The nanobody in this series covered a largely helical surface of a PIN domain-containing protein from Cyanophyceae. That surface included a hydrophobic patch, a stretch rich in lysine and arginine, and neighbouring loops bearing several aspartates.

Target sequence: MTNKRQFVFDTNVLISAFLFNQSKPRQGLDKAQEIGVVILSNSVFSELEEVLFRRKFDRYITVERRKELLENLTQTAQFIDVTEQIYECRDPKDNKYLELAVNGKAECIVTGDNDLLVLNPFQGIAILTVQGFLVLY

Starting nanobody: QLQLVESGGGLVQPGGSLRLSCEASGSNISSADLAWYRQAPGKQRELVAWIDDGGDTDYADSVKGRFTISRDNAKNTVYLQMNSLRPEDTAIYYCAANLYSYEGGLSHWGKGTPVTVSS

The two are predicted to dock like this:
């Protein structure tokens, strides 16, 4: 395992970063990639891919550009095998971020999801808004 | 801070109808993806209906033809019209909003409104 600083970003933050250059989500993602590494699991990646390629985004960015953004993320991210199950969130699909962070030993989770934010800190892992991440780091 | 408050739940007989409302405050939701989810006892939360900012909709197969999602951006509100209700529709219904913005990606959930369908 690397000793790099490891960060989890939820899907909505990543989508916002991809849609909006010069945004706080974009700044957060760039900062995380500068000082450490974004980590992913198969389930988090699958969710990101499913959401990013919804037809509603056709009017914002091309399919080709979406593929490029996803490829660039995966080239710089570290994939983590998730082995521990966590049942803390009301929405079971959000437990995947906690599972990823715990199994990957992430320093924090960056999210705008209030069901995740109310759990801060989780097993020593900070759960921060994009603004909170940018202020702290 | 965005808040979502659901209303309109209750007890209804099979075949009946209910209209759920979810009013947002603290942020404008006109650019948001809006959804209704439900969670029956002992089951995982599931998507019921979804509507994007352009008005495109999608529904779980189990509710197609019976439920209609709609939005009124002027009132900062999303609705779920539930017709021909069945006992298996019994659940707590949650409103959700996903926003993609320069400030951050927001996922926000209401506290839920219970719906019971029983004879």
């Amino acid at each position: 395992m690397t000793n790099k600083r490891q960060f989890v970003f939820d899907t909505n933050v990543l989508i916002s970063a991809f849609l909006f250059n010069q945004s706080k989500p974009r700044q957060g993602l760039d900062k995380a990639q500068e000082i450490g590494v974004v980590i992913l699991s198969n389930s988090v990646f699958s969710e990101l891919e499913e959401v990013l390629f919804r037809r509603k985004f056709d009017r914002y960015i091309t399919v080709e550009r979406r593929k490029e953004l996803l490829e660039n993320l995966t080239q710089t991210a570290q994939f983590i095998d998730v082995t521990e199950q966590i049942y803390e969130c009301r929405d079971p699909k959000d437990n995947k971020y906690l599972e990823l962070a715990v199994n990957g030993k992430a320093e924090c989770i960056v999210t705008g999801d209030n069901d995740l934010l109310v759990l801060n800190p989780f097993q020593g892992i900070a759960i921060l808004t994009v603004q909170g991440f940018l202020v702290l780091y | 801070q965005l808040q979502l408050v659901e209303s309109g739940g209750g007890l209804v007989q099979p075949g009946g109808s209910l209209r759920l409302s979810c009013e947002a405050s603290g942020s404008n939701i006109s650019s948001a993806d809006l959804a209704w989810y439900r969670q029956a006892p002992g089951k995982q939360r599931e998507l019921v209906a979804w509507i994007d900012d352009g008005g495109d909709t999608d529904y779980a197969d189990s509710v197609k033809g019976r439920f209609t999602i709609s939005r009124d951006n002027a009132k900062n509100t999303v609705y779920l019209q539930m017709n021909s209700l069945r006992p298996e529709d019994t659940a707590i219904y949650y409103c959700a909003a996903n926003l993609y913005s320069y400030e951050g990606g927001l996922s926000h959930w209401g506290k839920g409104t219970p719906v019971t369908v029983s004879s």

Residues are numbered sequentially along each chain, not by an antibody scheme. All structures and effects described here were predicted by computer, and none was checked in the laboratory.

## Variant 1: D52Y

D52Y, in CDR2, was predicted to be damaging relative to the starting design. The binder's Asp52 had rested against target Lys56, whereas the tyrosine variant could not be placed reliably on the target. A bulky, uncharged ring may have suited this basic spot less well than a small acid.

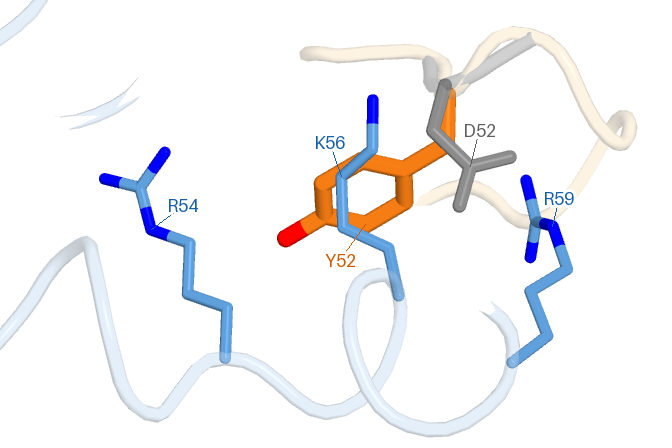
D52Y laid onto the earlier design's pose, with the old side chain gray, the new one orange and target Arg54, Lys56 and Arg59 blue. Each close-up shows one of several predicted models, with close polar atoms joined by dashes; the text goes by what most predictions agree on, which may be fewer bonds.

## Variant 2: Y100F+Y102D

The CDR3 pair Y100F+Y102D was predicted to be tolerated, with no gain to carry forward. Like the tyrosine before it, Phe100 touched target Asn12, Ile15, Leu19 and Phe57. Asp102 still lay against target Phe20 and Ser23 and kept the backbone hydrogen bond with Lys24. Elsewhere, binder Asp56 gained a salt bridge to target Arg55, and binder Trp109 a hydrogen bond to target Asp115, without net benefit.

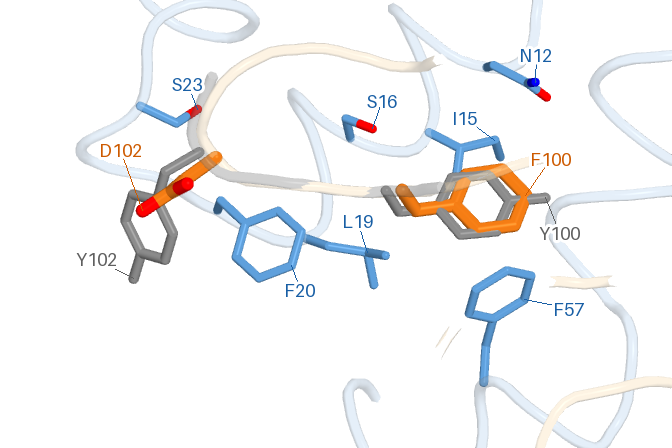
Y100F+Y102D among target Asn12, Ile15, Leu19, Phe20, Ser23 and Phe57.

## Variant 3: Y100F

On its own, Y100F was expected to leave affinity about unchanged. The ring still met target Asn12, Ile15 and Phe57, although the contact with Leu19 dropped out. The tyrosine hydroxyl therefore seemed dispensable on this mostly hydrophobic patch.

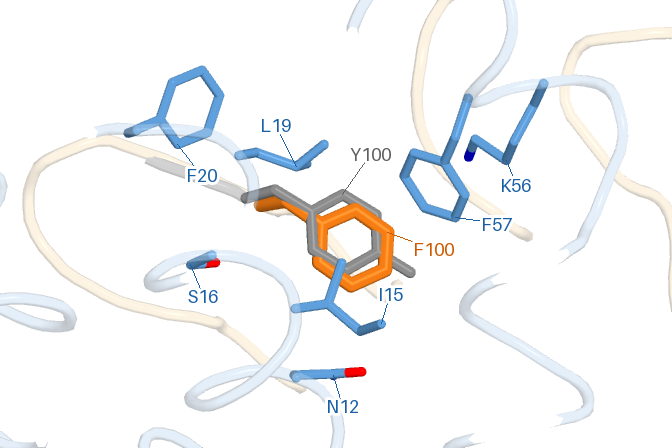
Y100F beside target Asn12, Ile15, Leu19 and Phe57.

## Variant 4: Y102L

Y102L was predicted to be tolerated, so the starting design remained in place. Leucine preserved the contacts with target Phe20 and Ser23 and the main-chain hydrogen bond with Lys24. A bond between backbones needs no particular side chain, which may explain why tyrosine, aspartate and leucine all served.

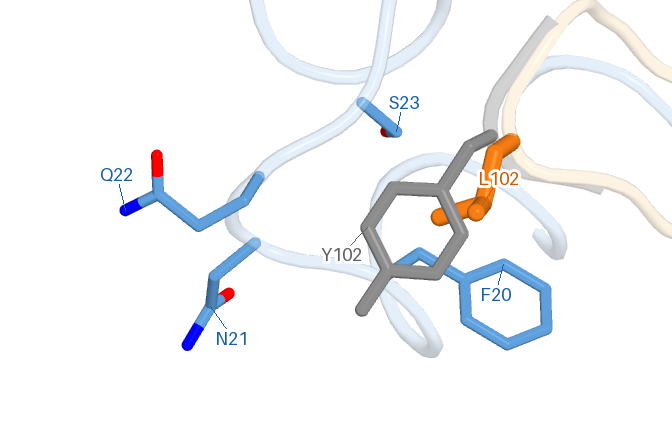
Y102L next to target Phe20, Asn21, Gln22 and Ser23.

## Variant 5: N98Q+G104L

Together, the CDR3 mutations N98Q+G104L were expected to reduce affinity. Binder Asn98 had hydrogen-bonded to target Asn12, while Gly104 only grazed target Ser16, Pro25 and Val130. No dependable binding geometry emerged for the variant. The longer amide may have spoiled the bond, or leucine may have crowded the loop, but the two effects could not be separated.

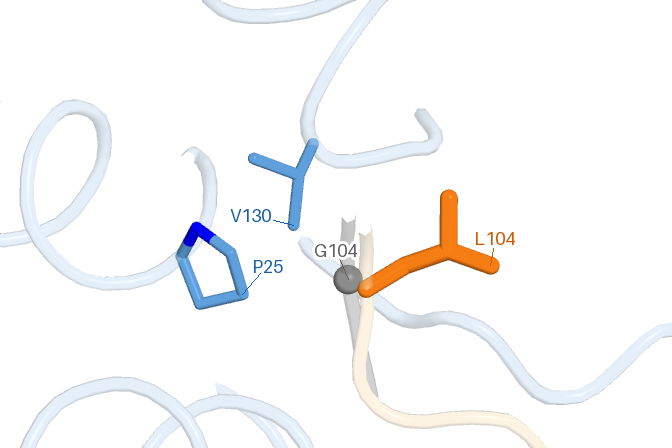
G104L near target Pro25 and Val130.

## Variant 6: G54W

G54W, in CDR2, was predicted to be advantageous. Glycine had made no lasting contact, whereas Trp54 lay against target Lys56 and Arg59. An indole ring can cover the long hydrocarbon portions of lysine and arginine and attract their positive charges, which probably accounted for the gain. This variant became the best design so far.

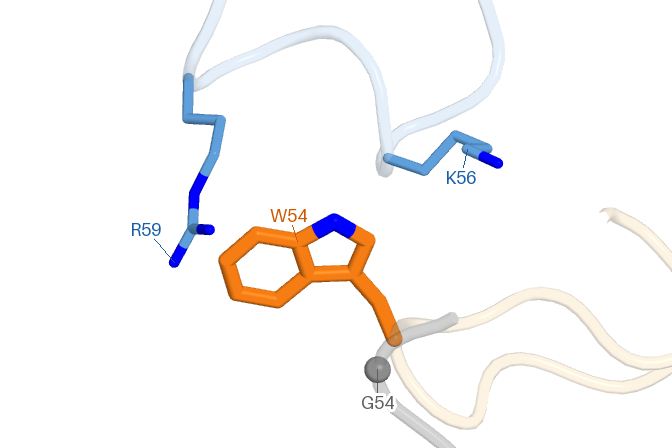
G54W with target Lys56 and Arg59.

## Variant 7: Y100H

Added to the Trp54 design, Y100H was predicted to be severely damaging. Tyrosine had nestled against target Asn12, Ile15, Leu19 and Phe57, but with histidine the nanobody's position became uncertain. Since phenylalanine had been accepted, the likely fault was a ring too small and polar for the patch.

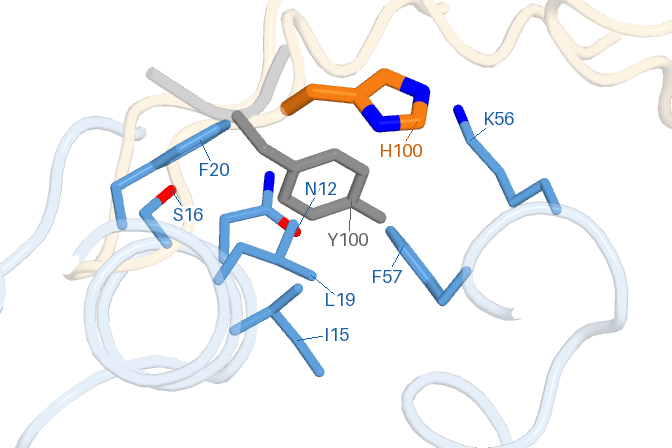
Y100H overlaid on the earlier pose, with target Asn12, Ile15, Leu19 and Phe57.

## Variant 8: Y100R

At the same position, Y100R was expected to reduce affinity sharply. No convincing complex was obtained to show what replaced the tyrosine's contacts. Arginine would presumably have brought a positive charge onto hydrophobic target Ile15, Leu19 and Phe57, close to the basic stretch.

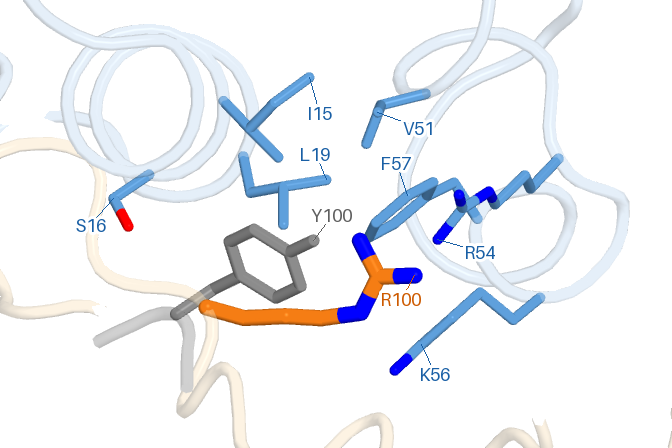
Y100R overlaid on the earlier pose, with target Ile15, Leu19, Arg54, Lys56 and Phe57.

## Variant 9: G105S

The CDR3 mutation G105S was predicted to be damaging. Glycine had shared a backbone hydrogen bond with target Gly112; serine instead touched target Asn12 and bonded to the backbone of Val13. Binder Tyr100 gained a hydrogen bond to target Asn12, but binder Ser101 and Leu106 lost their backbone bonds to target Ser16 and Asn12, respectively. Binder Glu103 also stopped packing against target Lys24. Even a small side chain apparently shifted how the loop sat.

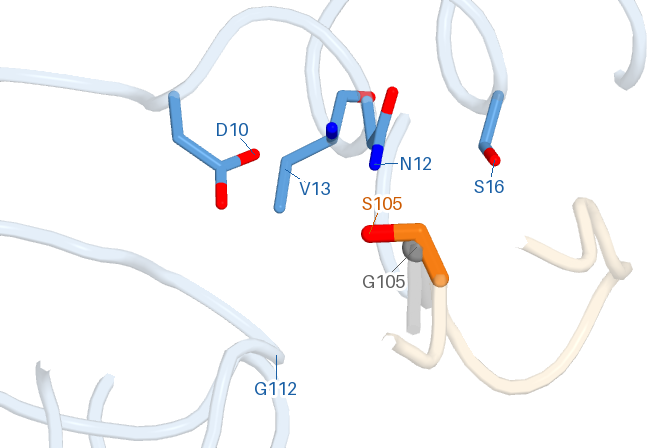
G105S among target Asp10, Asn12, Val13, Ser16 and Gly112.

## Variant 10: D33L

In CDR1, D33L was expected to reduce affinity greatly. In the best design so far, Asp33 formed salt bridges with target Arg54 and Lys56. Leucine is similar in shape but uncharged, and losing that attraction was a plausible reason why the variant had no well-defined placement.

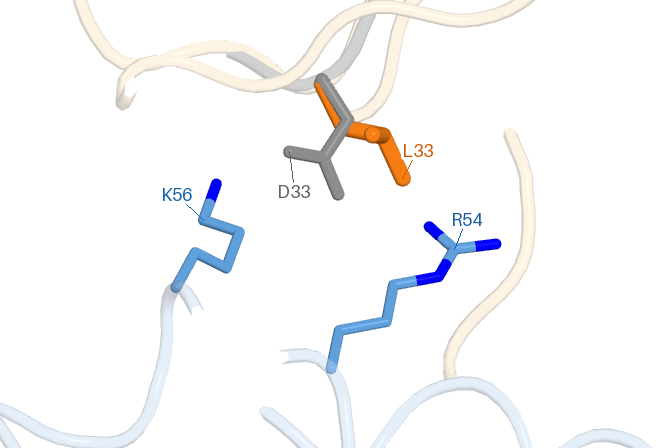
D33L laid onto the earlier pose, beside target Arg54 and Lys56.

## Variant 11: D56I+Y100L

D56I+Y100L, spanning CDR2 and CDR3, was predicted to be highly damaging. Binder Asp56 had only brushed target Arg55, while Tyr100 covered the target's hydrophobic patch. The new complex was too uncertain to interpret. Loss of the aromatic ring would fit the earlier results at position 100, but neither mutation was tried alone.

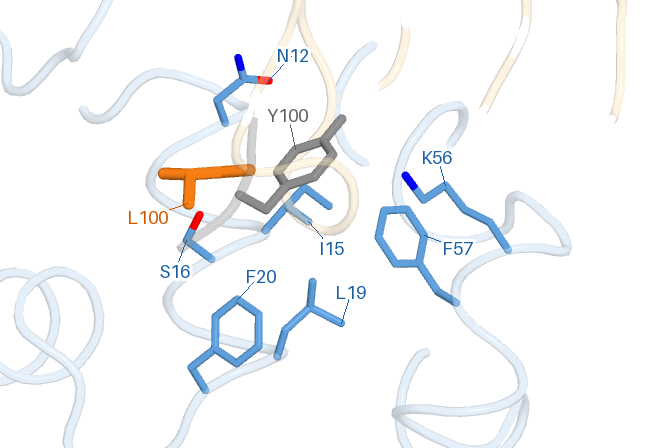
Y100L superimposed on the earlier pose, with target Asn12, Ile15, Leu19 and Phe57.

## Variant 12: D56Q+L106T

The combination D56Q+L106T was expected to enhance affinity, and both mutations were carried forward. Gln56, like the aspartate, made only glancing contact with target Arg55. In CDR3, Thr106 kept the backbone hydrogen bond to target Asn12 and added packing against Gly112. In the binder's framework, Trp109 gained a hydrogen bond to target Asp113, while Gln44 lost contact with target Pro92. The contacts pointed toward threonine, though this variant alone could not assign the credit.

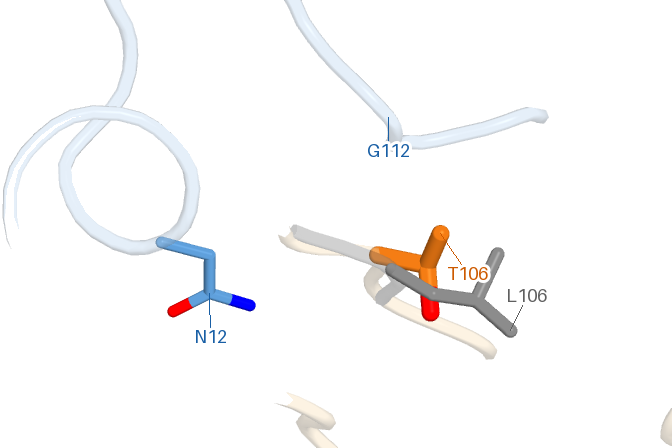
L106T with target Asn12 and Gly112.

## Variant 13: G104D+G105S

Replacing the adjacent CDR3 glycines through G104D+G105S was predicted to be very damaging. Gly104 had lightly touched target Ser16, Pro25 and Val130, and Gly105 had bonded to the backbone of target Gly112. The variant yielded no trustworthy arrangement. G105S had already been unfavorable alone, and aspartate may have added strain or an ill-placed charge.

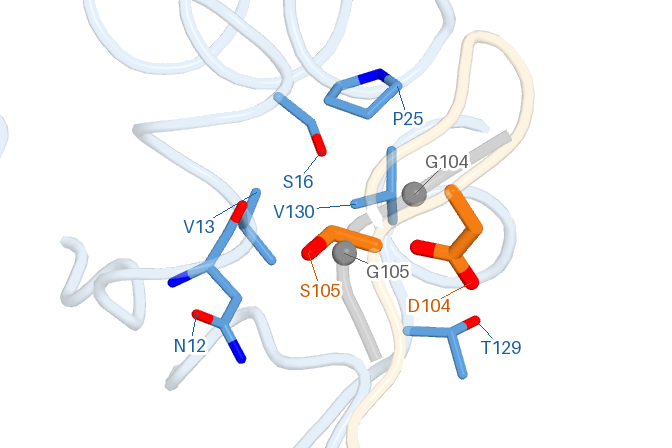
G104D+G105S near target Asn12, Val13, Ser16, Pro25 and Val130.

## Variant 14: Q56D

Q56D, which restored the original CDR2 residue, was predicted to be advantageous and was kept. Where glutamine had scarcely reached target Arg55, aspartate formed a salt bridge, the likely source of the improvement. This design differed from variant 6 only by L106T, so its higher standing also supported a benefit from threonine itself.

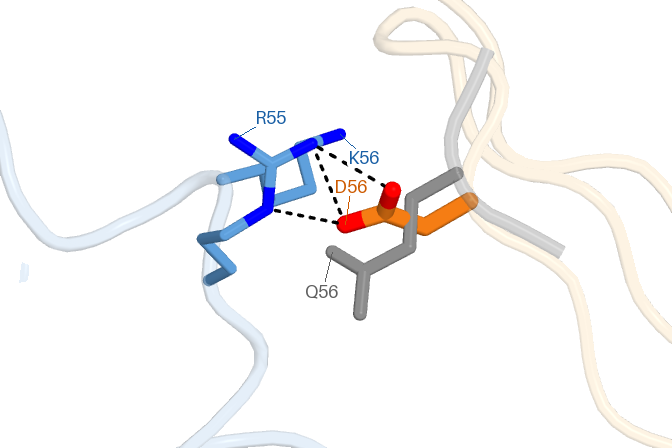
Q56D beside target Arg55 and Lys56.

## Variant 15: L99F+G105L

The CDR3 pair L99F+G105L was expected to reduce affinity steeply. Leu99 had made marginal contact with target Asn12 and Ser16, and Gly105 had supplied the backbone bond to target Gly112. With both enlarged, the nanobody could not be positioned with confidence. Crowding at position 105 would agree with the serine result, although Phe99 may have contributed.

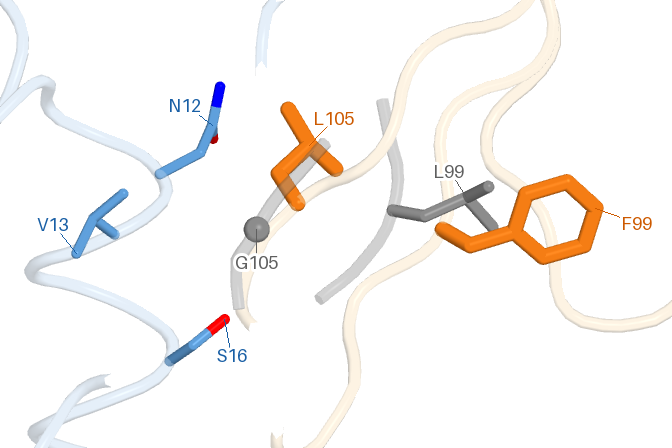
L99F+G105L next to target Asn12, Val13 and Ser16.

## Variant 16: N28T

N28T, in CDR1, was predicted to be tolerated but was not retained. Neither asparagine nor threonine engaged the target consistently, which probably explained the lack of effect.

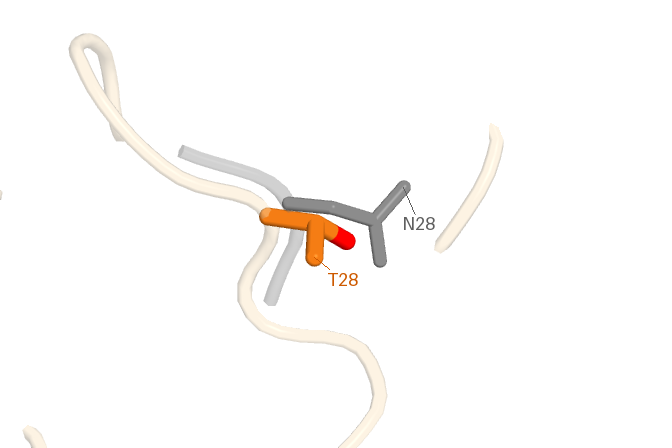
N28T, with no target residue close enough to be drawn.

## What the predictions favored

The best design overall was variant 14, which carried G54W+L106T and was predicted to be far better than the starting nanobody. Its interface was modelled with moderate confidence.

Final nanobody: QLQLVESGGGLVQPGGSLRLSCEASGSNISSADLAWYRQAPGKQRELVAWIDDWGDTDYADSVKGRFTISRDNAKNTVYLQMNSLRPEDTAIYYCAANLYSYEGGTSHWGKGTPVTVSS

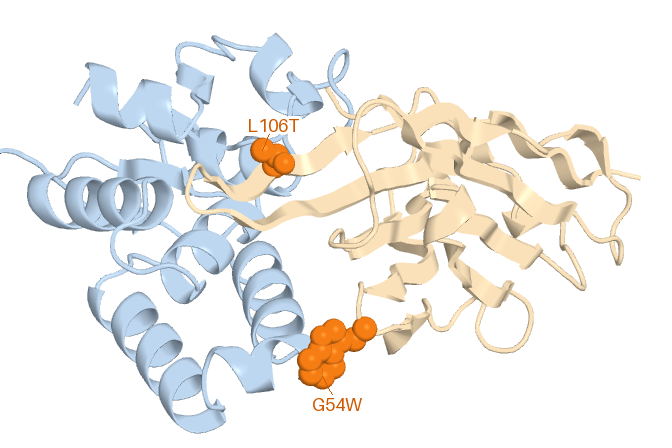
The final complex, with the target pale blue, the binder pale orange and the side chains from G54W+L106T as orange spheres.

Opposite the target's basic stretch of Arg54, Arg55, Lys56 and Arg59, the predictions favored acids alongside a broad aromatic ring. Binder Asp33, Asp53 and Asp56 formed salt bridges there, while Asp52 and Trp54 provided packing. Leucine at binder position 33, tyrosine at 52 and glutamine at 56 were all disfavored relative to aspartate.

On the hydrophobic patch of target Ile15, Leu19 and Phe57, they favored tyrosine or phenylalanine at binder position 100 and weighed heavily against histidine or arginine. Binder positions 102 and 28 accepted the substitutions tried.

Around target Asn12 and Gly112, they favored a close-fitting CDR3, with glycine at 105, threonine over leucine at 106, and the hydrogen bonds of binder Asn98 and Ser107 in place. Every variant that replaced binder Gly104 or Gly105 fared worse, so the predictions argued against adding side chains there, although only Gly105 was changed on its own.